# Designing a minibinder for a DUF4189 domain-containing protein

The surface covered by the binder is a proline-rich stretch of the target that runs from a loop into an exposed strand bordered by aromatic side chains. The target is a DUF4189 domain-containing protein from Pseudomonadota, and the 69-residue minibinder lays its first strand along this stretch, pairing backbone with backbone. All structures and binding effects described here are computed and have not been tested by experiment.

Target sequence: MKIARVFSGLTLILVLPNPSSSFAEGRCPPGQYPIGSSQGLLGCAPIPGAQQSQQGQGENDAPLLPPQPTGRWYSRFGALVQSKSTSVVGLSADKESAEEALADARMMCGSEGARDCETVFTYSNQCTAWLVPSVEGGGNLTGVSAGKTIREAEKNARKLCKDVTGKKCKTFYSACSKPVFEKF

Starting binder: QYGMRYQVTDSNGKSVIIDVEQIESDDDEPLYEYEVLYKNSDGEEESADGEISSDDYETLSSVAREYLQ

This is the structural model for those sequences.
């Protein structure tokens, strides 16, 4: 039921700016120390010689205007489906939901008479590549993956594709289903 | 489902663009993915992405600050 949305396959979080150093009670940003008086802590002051990109003497310390919303973007989805017993496939891209993408891919696969079409891969807001070995069967494996670009998707899929002859796997299919932007 | 695009500008007129979308998480806390579009030190367009627990103005401004260089 859960559908993972992928931003470039990156699980990067905002750890760098503010792990626990978000300046809770009495704490100061890196490169600063608390100052106080007999009335208590009054703020933070720079440690002599310390340098922080967030606290530098440059334009990077300029006050920020409130964020301005400038538009909406809508997710787009694609799906890859293949018959278990034949080479028939169904492909969809640029659909408005994962459910629509899968349904359209299954319909394409079934239109060729296949009755055993099953999901190979689904993706959103990125590109996909489906790589195949030069020889079918045996120890050969197809590779399917995604990435921010077709080149990245192909690179990722190549890591999964195996051609026992030693030749490079070839791209059978590639496509992108990128977000659609609506400017305000 | 849709995401939002924000422009965050400092008082000197420098700005970045943040695309943000709420994503599903395994707990009751909201989770958001973002992508920041900015110019690097060579003046070329670049992007970075990450996750945050809120899309309020304070959080978006904090993200923007890291890339307004």
């Amino acid at each position: 039921m859960k559908i993972a949305r992928v931003f470039s396959g990156l699980t990067l979080i905002l750890v760098l700016p503010n792990p626990s150093s978000s300046f809770a009670e009495g704490r100061c940003p890196p490169g600063q120390y608390p100052i106080g008086s007999s009335q208590g802590l009054l703020g933070c002051a720079p440690i002599p010689g310390a340098q922080q990109s967030q606290q530098g003497q440059g334009e990077n310390d300029a006050p920020l205007l409130p964020p301005q919303p400038t538009g909406r973007w809508y997710s787009r989805f694609g799906a890859l489906v293949q018959s278990k017993s034949t080479s028939v496939v169904g492909l969809s891209a640029d659909k408005e939901s994962a459910e629509e993408a899968l349904a359209d891919a299954r319909m394409m696969c079934g239109s060729e008479g296949a009755r055993d079409c099953e999901t190979v891969f689904t993706y959103s807001n990125q590109c996909t590549a489906w790589l195949v070995p030069s020889v079918e069967g045996g120890g050969n494996l197809t590779g399917v993956s995604a990435g921010k670009t077709i080149r990245e998707a192909e690179k990722n899929a190549r890591k999964l594709c195996k051609d026992v002859t030693g030749k490079k796997c070839k791209t059978f299919y590639s496509a992108c289903s990128k977000p659609v932007f609506e400017k305000f | 489902q849709y995401g939002m695009r924000y422009q965050v500008t400092d008082s000197n007129g420098k700005s970045v663009i943040i695309d943000v979308e709420q994503i599903e998480s395994d707990d009751d806390e909201p989770l958001y993915e973002y992508e920041v579009l900015y110019k690097n030190s060579d003046g070329e367009e670049e992007s970075a992405d990450g996750e945050i627990s809120s899309d309020d103005y304070e959080t978006l401004s904090s993200v923007a600050r890291e890339y307004l260089q």

Each step makes substitutions in the current lead, the best design so far, and is compared with it.

## Step 1. Gln7 to Thr

Binder Gln7, in the first strand, forms a backbone hydrogen bond with target Gln68. Incorporating Thr is predicted to leave affinity about the same, so it is not retained. Thr7 keeps the pairing, and both touches and hydrogen-bonds to target Thr70. However, the backbone of binder Arg5 loses a bond to Thr70, which may cancel the gain.

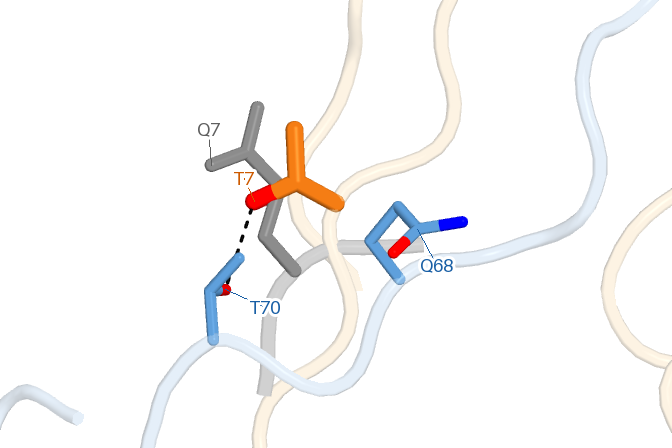
Gln7 to Thr beside target Gln68 and Thr70, with the old side chain gray, the new one orange and target residues blue. The close-ups each come from a single predicted structure, whose polar contacts are dashed; the text follows the consensus of the predictions, so the two can differ.

## Step 2. Gln7 to Thr and Glu58 to Ser

The same substitution at Gln7 is combined with one at binder Glu58, a helix residue with no steady target contact. The prediction is better binding, and this variant becomes the current lead. Thr7 behaves as before, and Ser58 stays clear of the target, but the binder shifts and its Arg65 meets target Asp61. Since Thr7 alone made little difference, Ser58 appears to tip the balance indirectly; its contacts do not explain how.

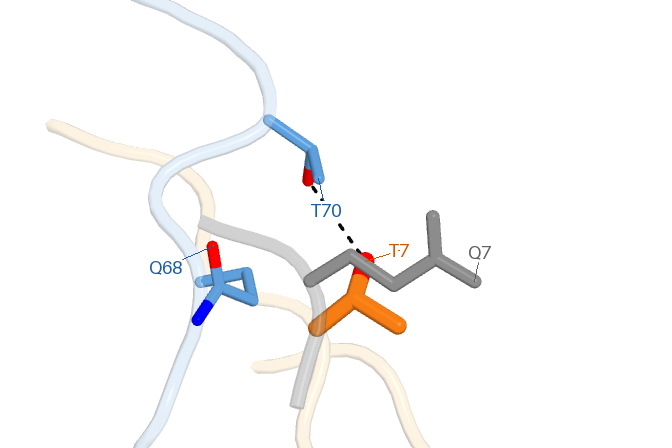
Gln7 to Thr with target Gln68 and Thr70.

## Step 3. Tyr57 to Arg and Gln69 to Met

Binder Tyr57, in the helix, rests against target Pro67, while the terminal Gln69 grazes target Asn60. The binder bearing both substitutions is predicted to hold the target less well than the current lead. Arg57 still reaches Pro67, and Met69 has no steady contact. A flexible, charged chain may suit the proline poorly, but either substitution could be responsible.

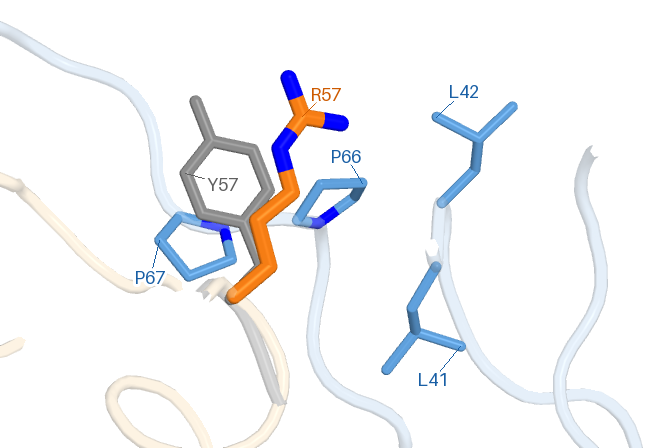
Tyr57 to Arg, overlaid in the new pose, with target Leu41, Leu42, Pro66 and Pro67.

## Step 4. Glu51 to Thr and Tyr57 to Arg

Binder Glu51, in the fourth strand, has no steady target contact, and Tyr57 lies against target Pro67. If the binder acquires this pair, the complex is expected to be less stable. Thr51 remains off the interface, Arg57 touches Pro67, and the binder moves. Suspicion falls on arginine, which this variant shares with the last, though it is not isolated.

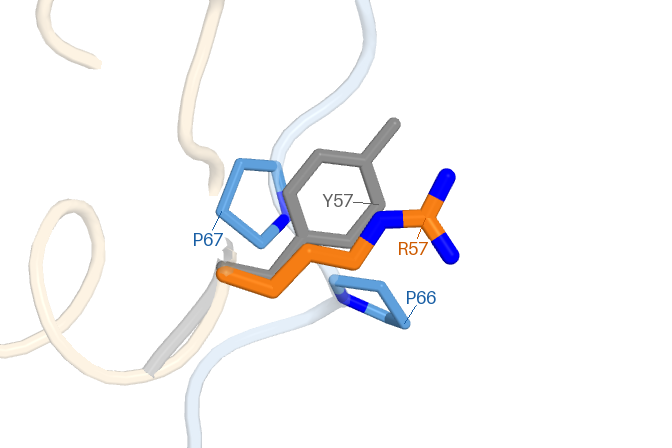
Tyr57 to Arg, overlaid in the new pose, with target Pro66 and Pro67.

## Step 5. Gly3 to Phe

Binder Gly3, in the first strand, meets target Trp73 through backbone hydrogen bonding alone. Incorporating Phe is predicted to raise affinity, and the variant becomes the current lead. Phe3 keeps the pairing and sets its ring against target Trp73 and Pro179, probably burying nonpolar surface that glycine leaves open. As the binder resettles, its Gln1 pairs with the backbone of target Ser75 and its Glu33 meets target Phe7, although its Leu60 leaves target Pro67.

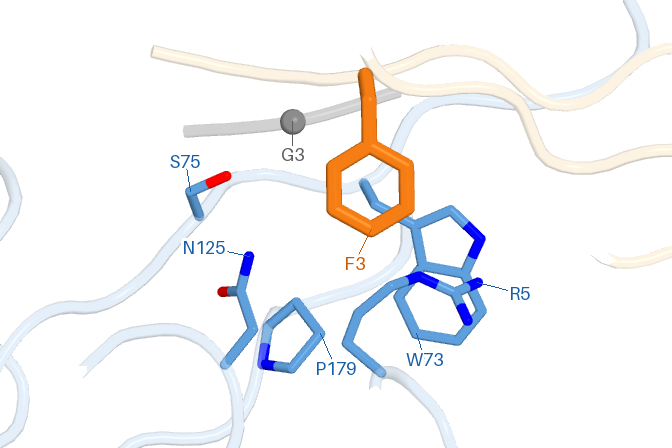
Gly3 to Phe among target Arg5, Trp73, Ser75, Asn125 and Pro179.

## Step 6. Ser47 to Tyr

Binder Ser47, in the fourth strand, hydrogen-bonds to target Lys148 in the starting design but has no steady contact in the current lead. The likely result of tyrosine here is no change in predicted binding, so the lead stands. Tyr47 finds no partner, which presumably leaves its ring nothing to contribute. Elsewhere, binder Arg65 stops resting against target Asn60.

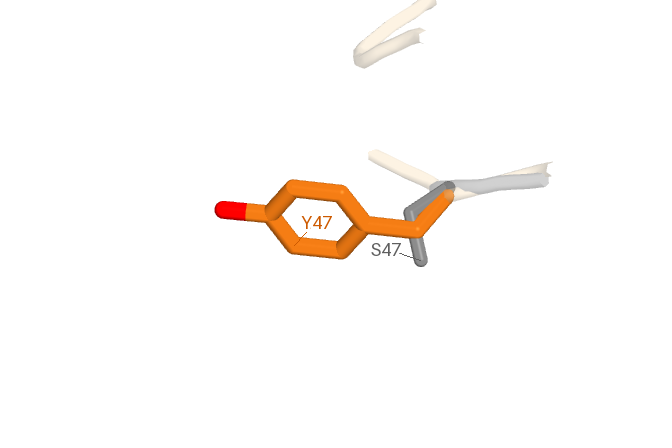
Ser47 to Tyr, overlaid in the new pose, with no target residue close enough to draw.

## Step 7. Val20 to Ala and Tyr57 to Arg

Binder Val20, in the second strand, has no steady target contact; Tyr57 touches target Pro67. The binder bearing both substitutions is predicted to bind far worse than the current lead. No reliable placement emerges, so new contacts cannot be assigned. Trimming valine may weaken the binder's own fold and compound a cost from Arg57, but this is conjecture.

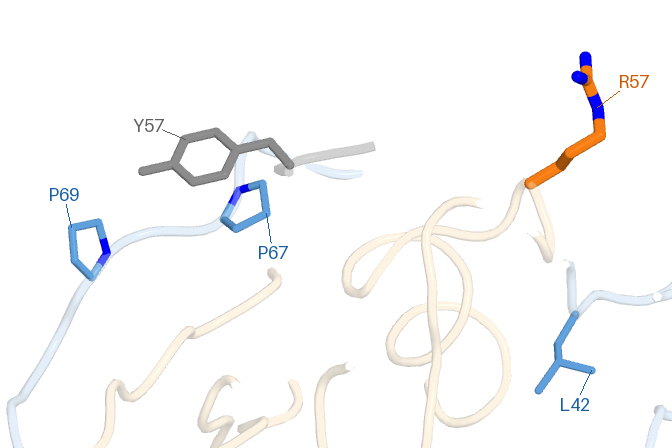
Tyr57 to Arg, laid onto the earlier design's pose, with target Leu42, Pro67 and Pro69.

## Step 8. Asp27 to Tyr

Binder Asp27 lies in a loop, without a steady target partner. With tyrosine there, the modelled complex is about as stable as before, and the substitution is dropped. The binder shifts, but Tyr27 also makes no lasting contact, so the position is probably too remote to matter.

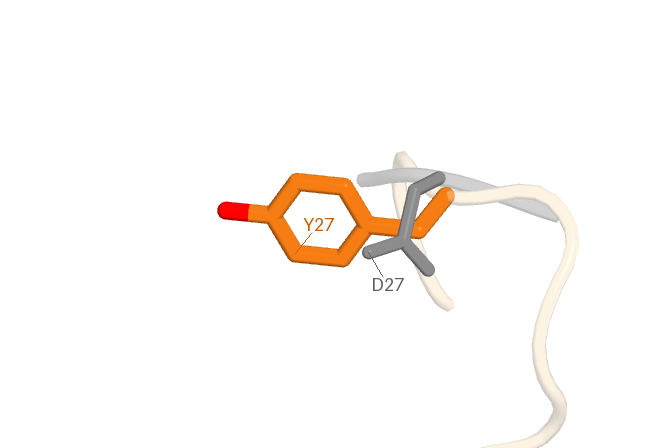
Asp27 to Tyr, overlaid in the new pose, with no target residue close enough to draw.

## Step 9. Tyr2 to His

Binder Tyr2, at the start of the first strand, lies against target Arg72 and Tyr74. Incorporating His is not expected to alter affinity appreciably, and Tyr2 stays. His2 keeps both contacts, suggesting that another flat ring can serve. Farther away, binder Arg65 no longer leans on target Asn60 and Asp61.

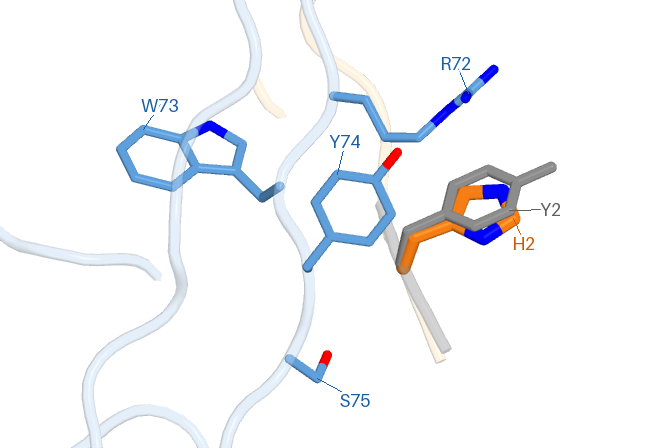
Tyr2 to His, overlaid in the new pose, with target Arg72, Trp73, Tyr74 and Ser75.

## Step 10. Arg5 to Asn

Binder Arg5, midway along the first strand, pairs with the backbone of target Thr70 and Gly71 and lies against Gly71, Trp73 and Phe181. The prediction for asparagine is much weaker binding. Asn5 keeps the pairing and adds hydrogen bonding to Thr70, but does not reach Trp73. The binder moves, its Thr7 loses target Thr70, and its Asp19 no longer rests on Trp73. Arginine's long chain and flat guanidinium group probably cover the tryptophan in a way a short amide cannot.

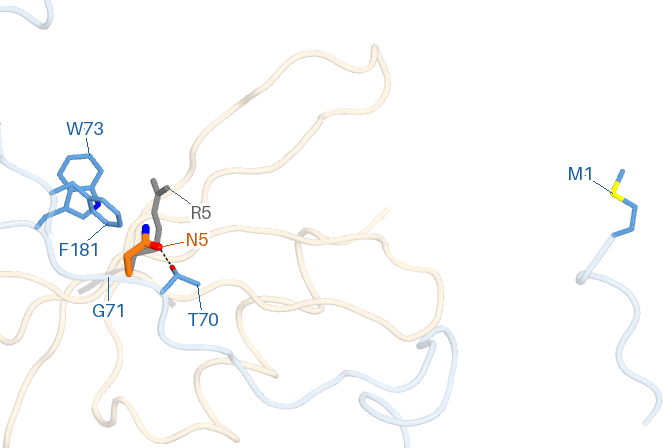
Arg5 to Asn with target Met1, Thr70, Gly71, Trp73 and Phe181.

## Step 11. Tyr57 to Glu

Binder Tyr57 again starts against target Pro67 and is now changed alone. The binder bearing Glu57 is predicted to hold the target about as well as the current lead, which is kept. Glu57 touches target Pro66 and Pro67, and a shift returns binder Leu60 to Pro67. Neither a ring nor neutrality seems essential, so any cost of arginine may reflect its length or positive charge.

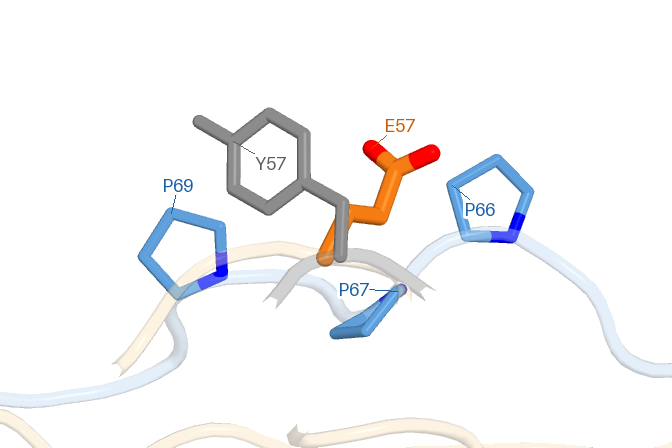
Tyr57 to Glu beside target Pro66, Pro67 and Pro69.

## Step 12. Leu37 to Met and Asp49 to Glu

Binder Leu37 and Asp49, in the third and fourth strands, have no steady target contacts. If both are replaced, the complex is expected to be about as stable as before, so neither substitution is retained. The binder shifts, Met37 stays clear, and the longer Glu49 forms a salt bridge with target Lys148. Such peripheral charge pairs often add little, because water competes for both partners.

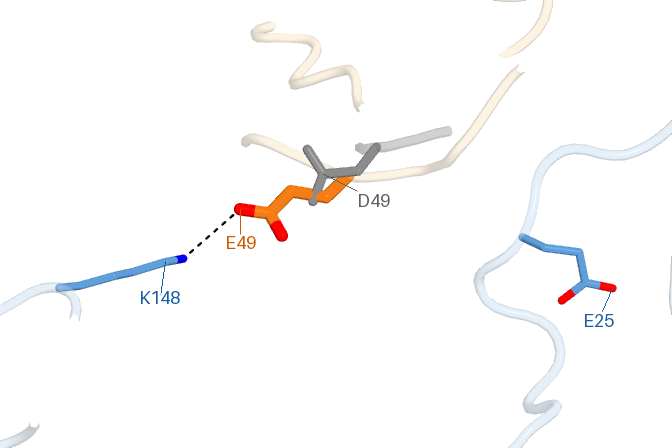
Asp49 to Glu with target Glu25 and Lys148.

## Step 13. Asp10 to Val

Binder Asp10 ends the first strand and touches target Ala62. Incorporating Val leaves predicted affinity essentially unchanged, and Asp10 stays. Val10 meets target Leu64 instead, and in the shifted complex binder Glu21 hydrogen-bonds to target Asn125. Binder Arg65, however, loses its bonds to the backbone of target Asn60 and Ala62, plausibly offsetting these gains.

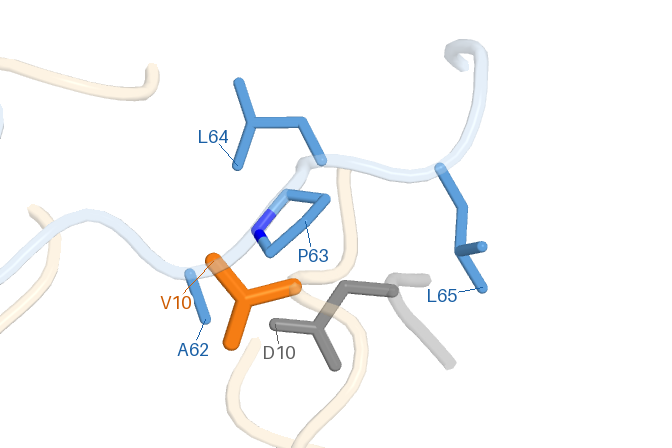
Asp10 to Val beside target Ala62, Pro63, Leu64 and Leu65.

## Step 14. Arg5 to Ser and Glu33 to Leu

Binder Arg5 spans target Gly71, Trp73 and Phe181, while Glu33, in the third strand, touches target Phe7. The pair is predicted to bind far more weakly. Ser5 keeps the backbone pairing but misses Trp73, and Leu33 loses Phe7. The binder moves, and its Tyr6, Thr7 and Asp19 lose packing against target Pro67, Thr70 and Trp73, respectively. The resemblance to Asn5 points to the shortened side chain, although Leu33 may contribute.

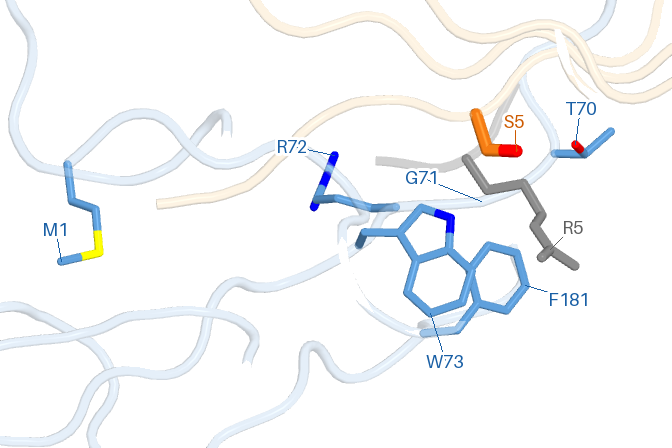
Arg5 to Ser with target Met1, Thr70, Gly71, Arg72, Trp73 and Phe181.

## Step 15. Phe3 to His

Binder Phe3 sits against target Trp73 and Pro179. The binder bearing His3 is predicted to bind less well than the current lead. His3 keeps Trp73 but loses Pro179. With the accompanying shift, binder Gln1 leaves target Ser75 and Phe77, and binder Tyr2 leaves target Arg72. The smaller, more polar ring probably fills this site too poorly to anchor the strand's end.

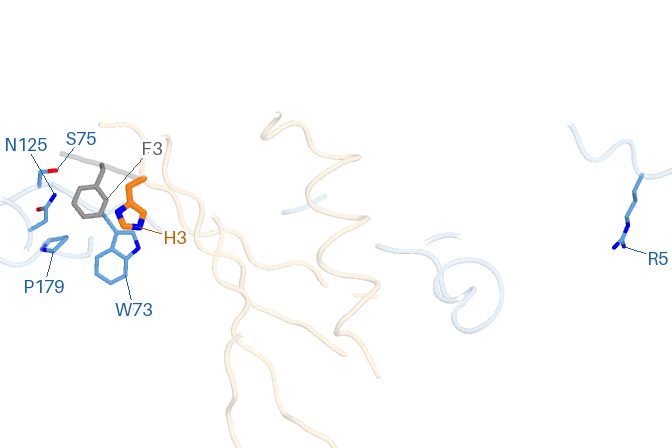
Phe3 to His among target Arg5, Trp73, Ser75, Asn125 and Pro179.

## Step 16. Asp49 to His

Binder Asp49, in the fourth strand, has no steady target partner. With histidine there, the complex is expected to be about equally stable, and the lead stands. The binder shifts and His49 only brushes target Lys148. Together with Glu49, this suggests a position that tolerates varied chemistry.

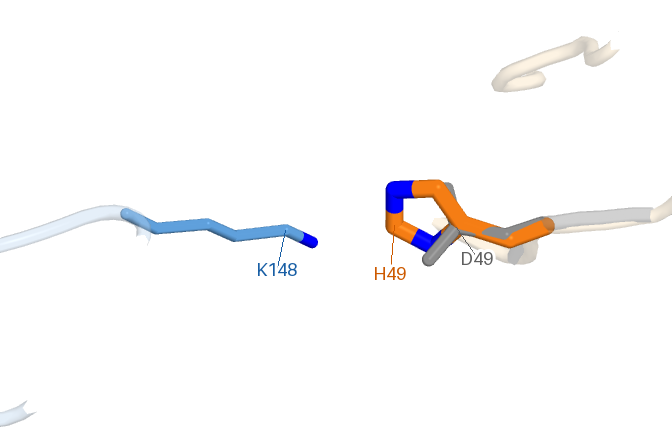
Asp49 to His, overlaid in the new pose, with target Lys148.

## Step 17. Tyr2 to Leu

Binder Tyr2 contacts target Arg72 and Tyr74. Incorporating Leu is predicted to reduce affinity sharply. Leu2 keeps Tyr74 and pairs with the backbone of target Trp73, but loses Arg72. The binder moves, also giving up contacts with target Phe77 and Phe7. Since histidine is tolerated, a flat ring against the arginine seems to matter more than hydrophobicity.

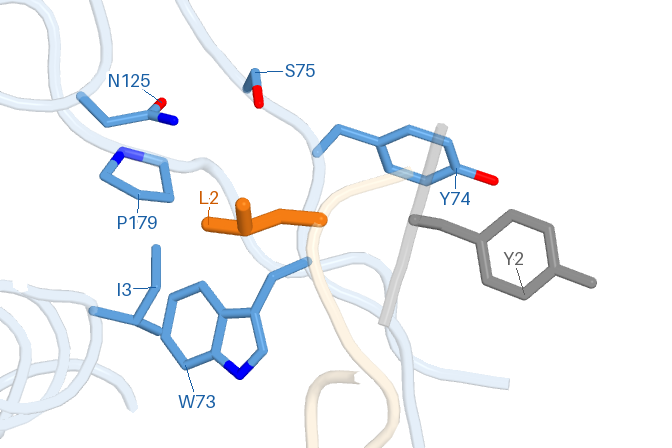
Tyr2 to Leu, overlaid in the new pose, with target Ile3, Trp73, Tyr74, Ser75, Asn125 and Pro179.

## The final design

The best design is the lead from step 5, carrying Gly3 to Phe, Gln7 to Thr and Glu58 to Ser. It is predicted to bind far better than the starting binder, and its interface is modelled with confidence.

Final binder: QYFMRYTVTDSNGKSVIIDVEQIESDDDEPLYEYEVLYKNSDGEEESADGEISSDDYSTLSSVAREYLQ

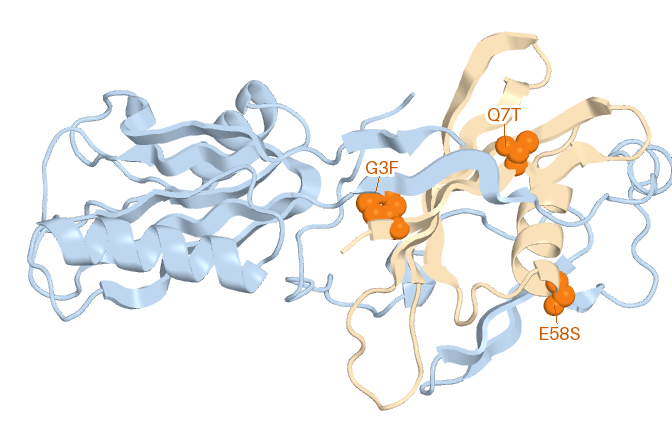
The final complex, with the target pale blue, the binder pale orange and the side chains that differ from the start as orange spheres.

## What this target wants from a binder

The predictions favor a strand, binder residues 1 to 11, paired with the target backbone from Ser75 back to Pro63. Three side chains stand out: a flat ring, Tyr or His, at position 2 against target Arg72 and Tyr74; a large nonpolar ring, Phe, at position 3 against Trp73 and Pro179; and a long Arg at position 5 across Trp73 and Phe181.

Thr7 and Ser58 are favored as a pair. Binder Met4, Tyr6, Val8 and Arg65 supply further contacts, but their alternatives are untested. Position 57 accepts Tyr or Glu beside target Pro67, while the substitutions tried at 10, 27, 37, 47 and 49 offer no predicted gain.

The predictions disfavor Leu at position 2, Gly or His at 3, and short side chains at 5. Arg57 also deserves caution, especially with Ala20, although it is never tested alone.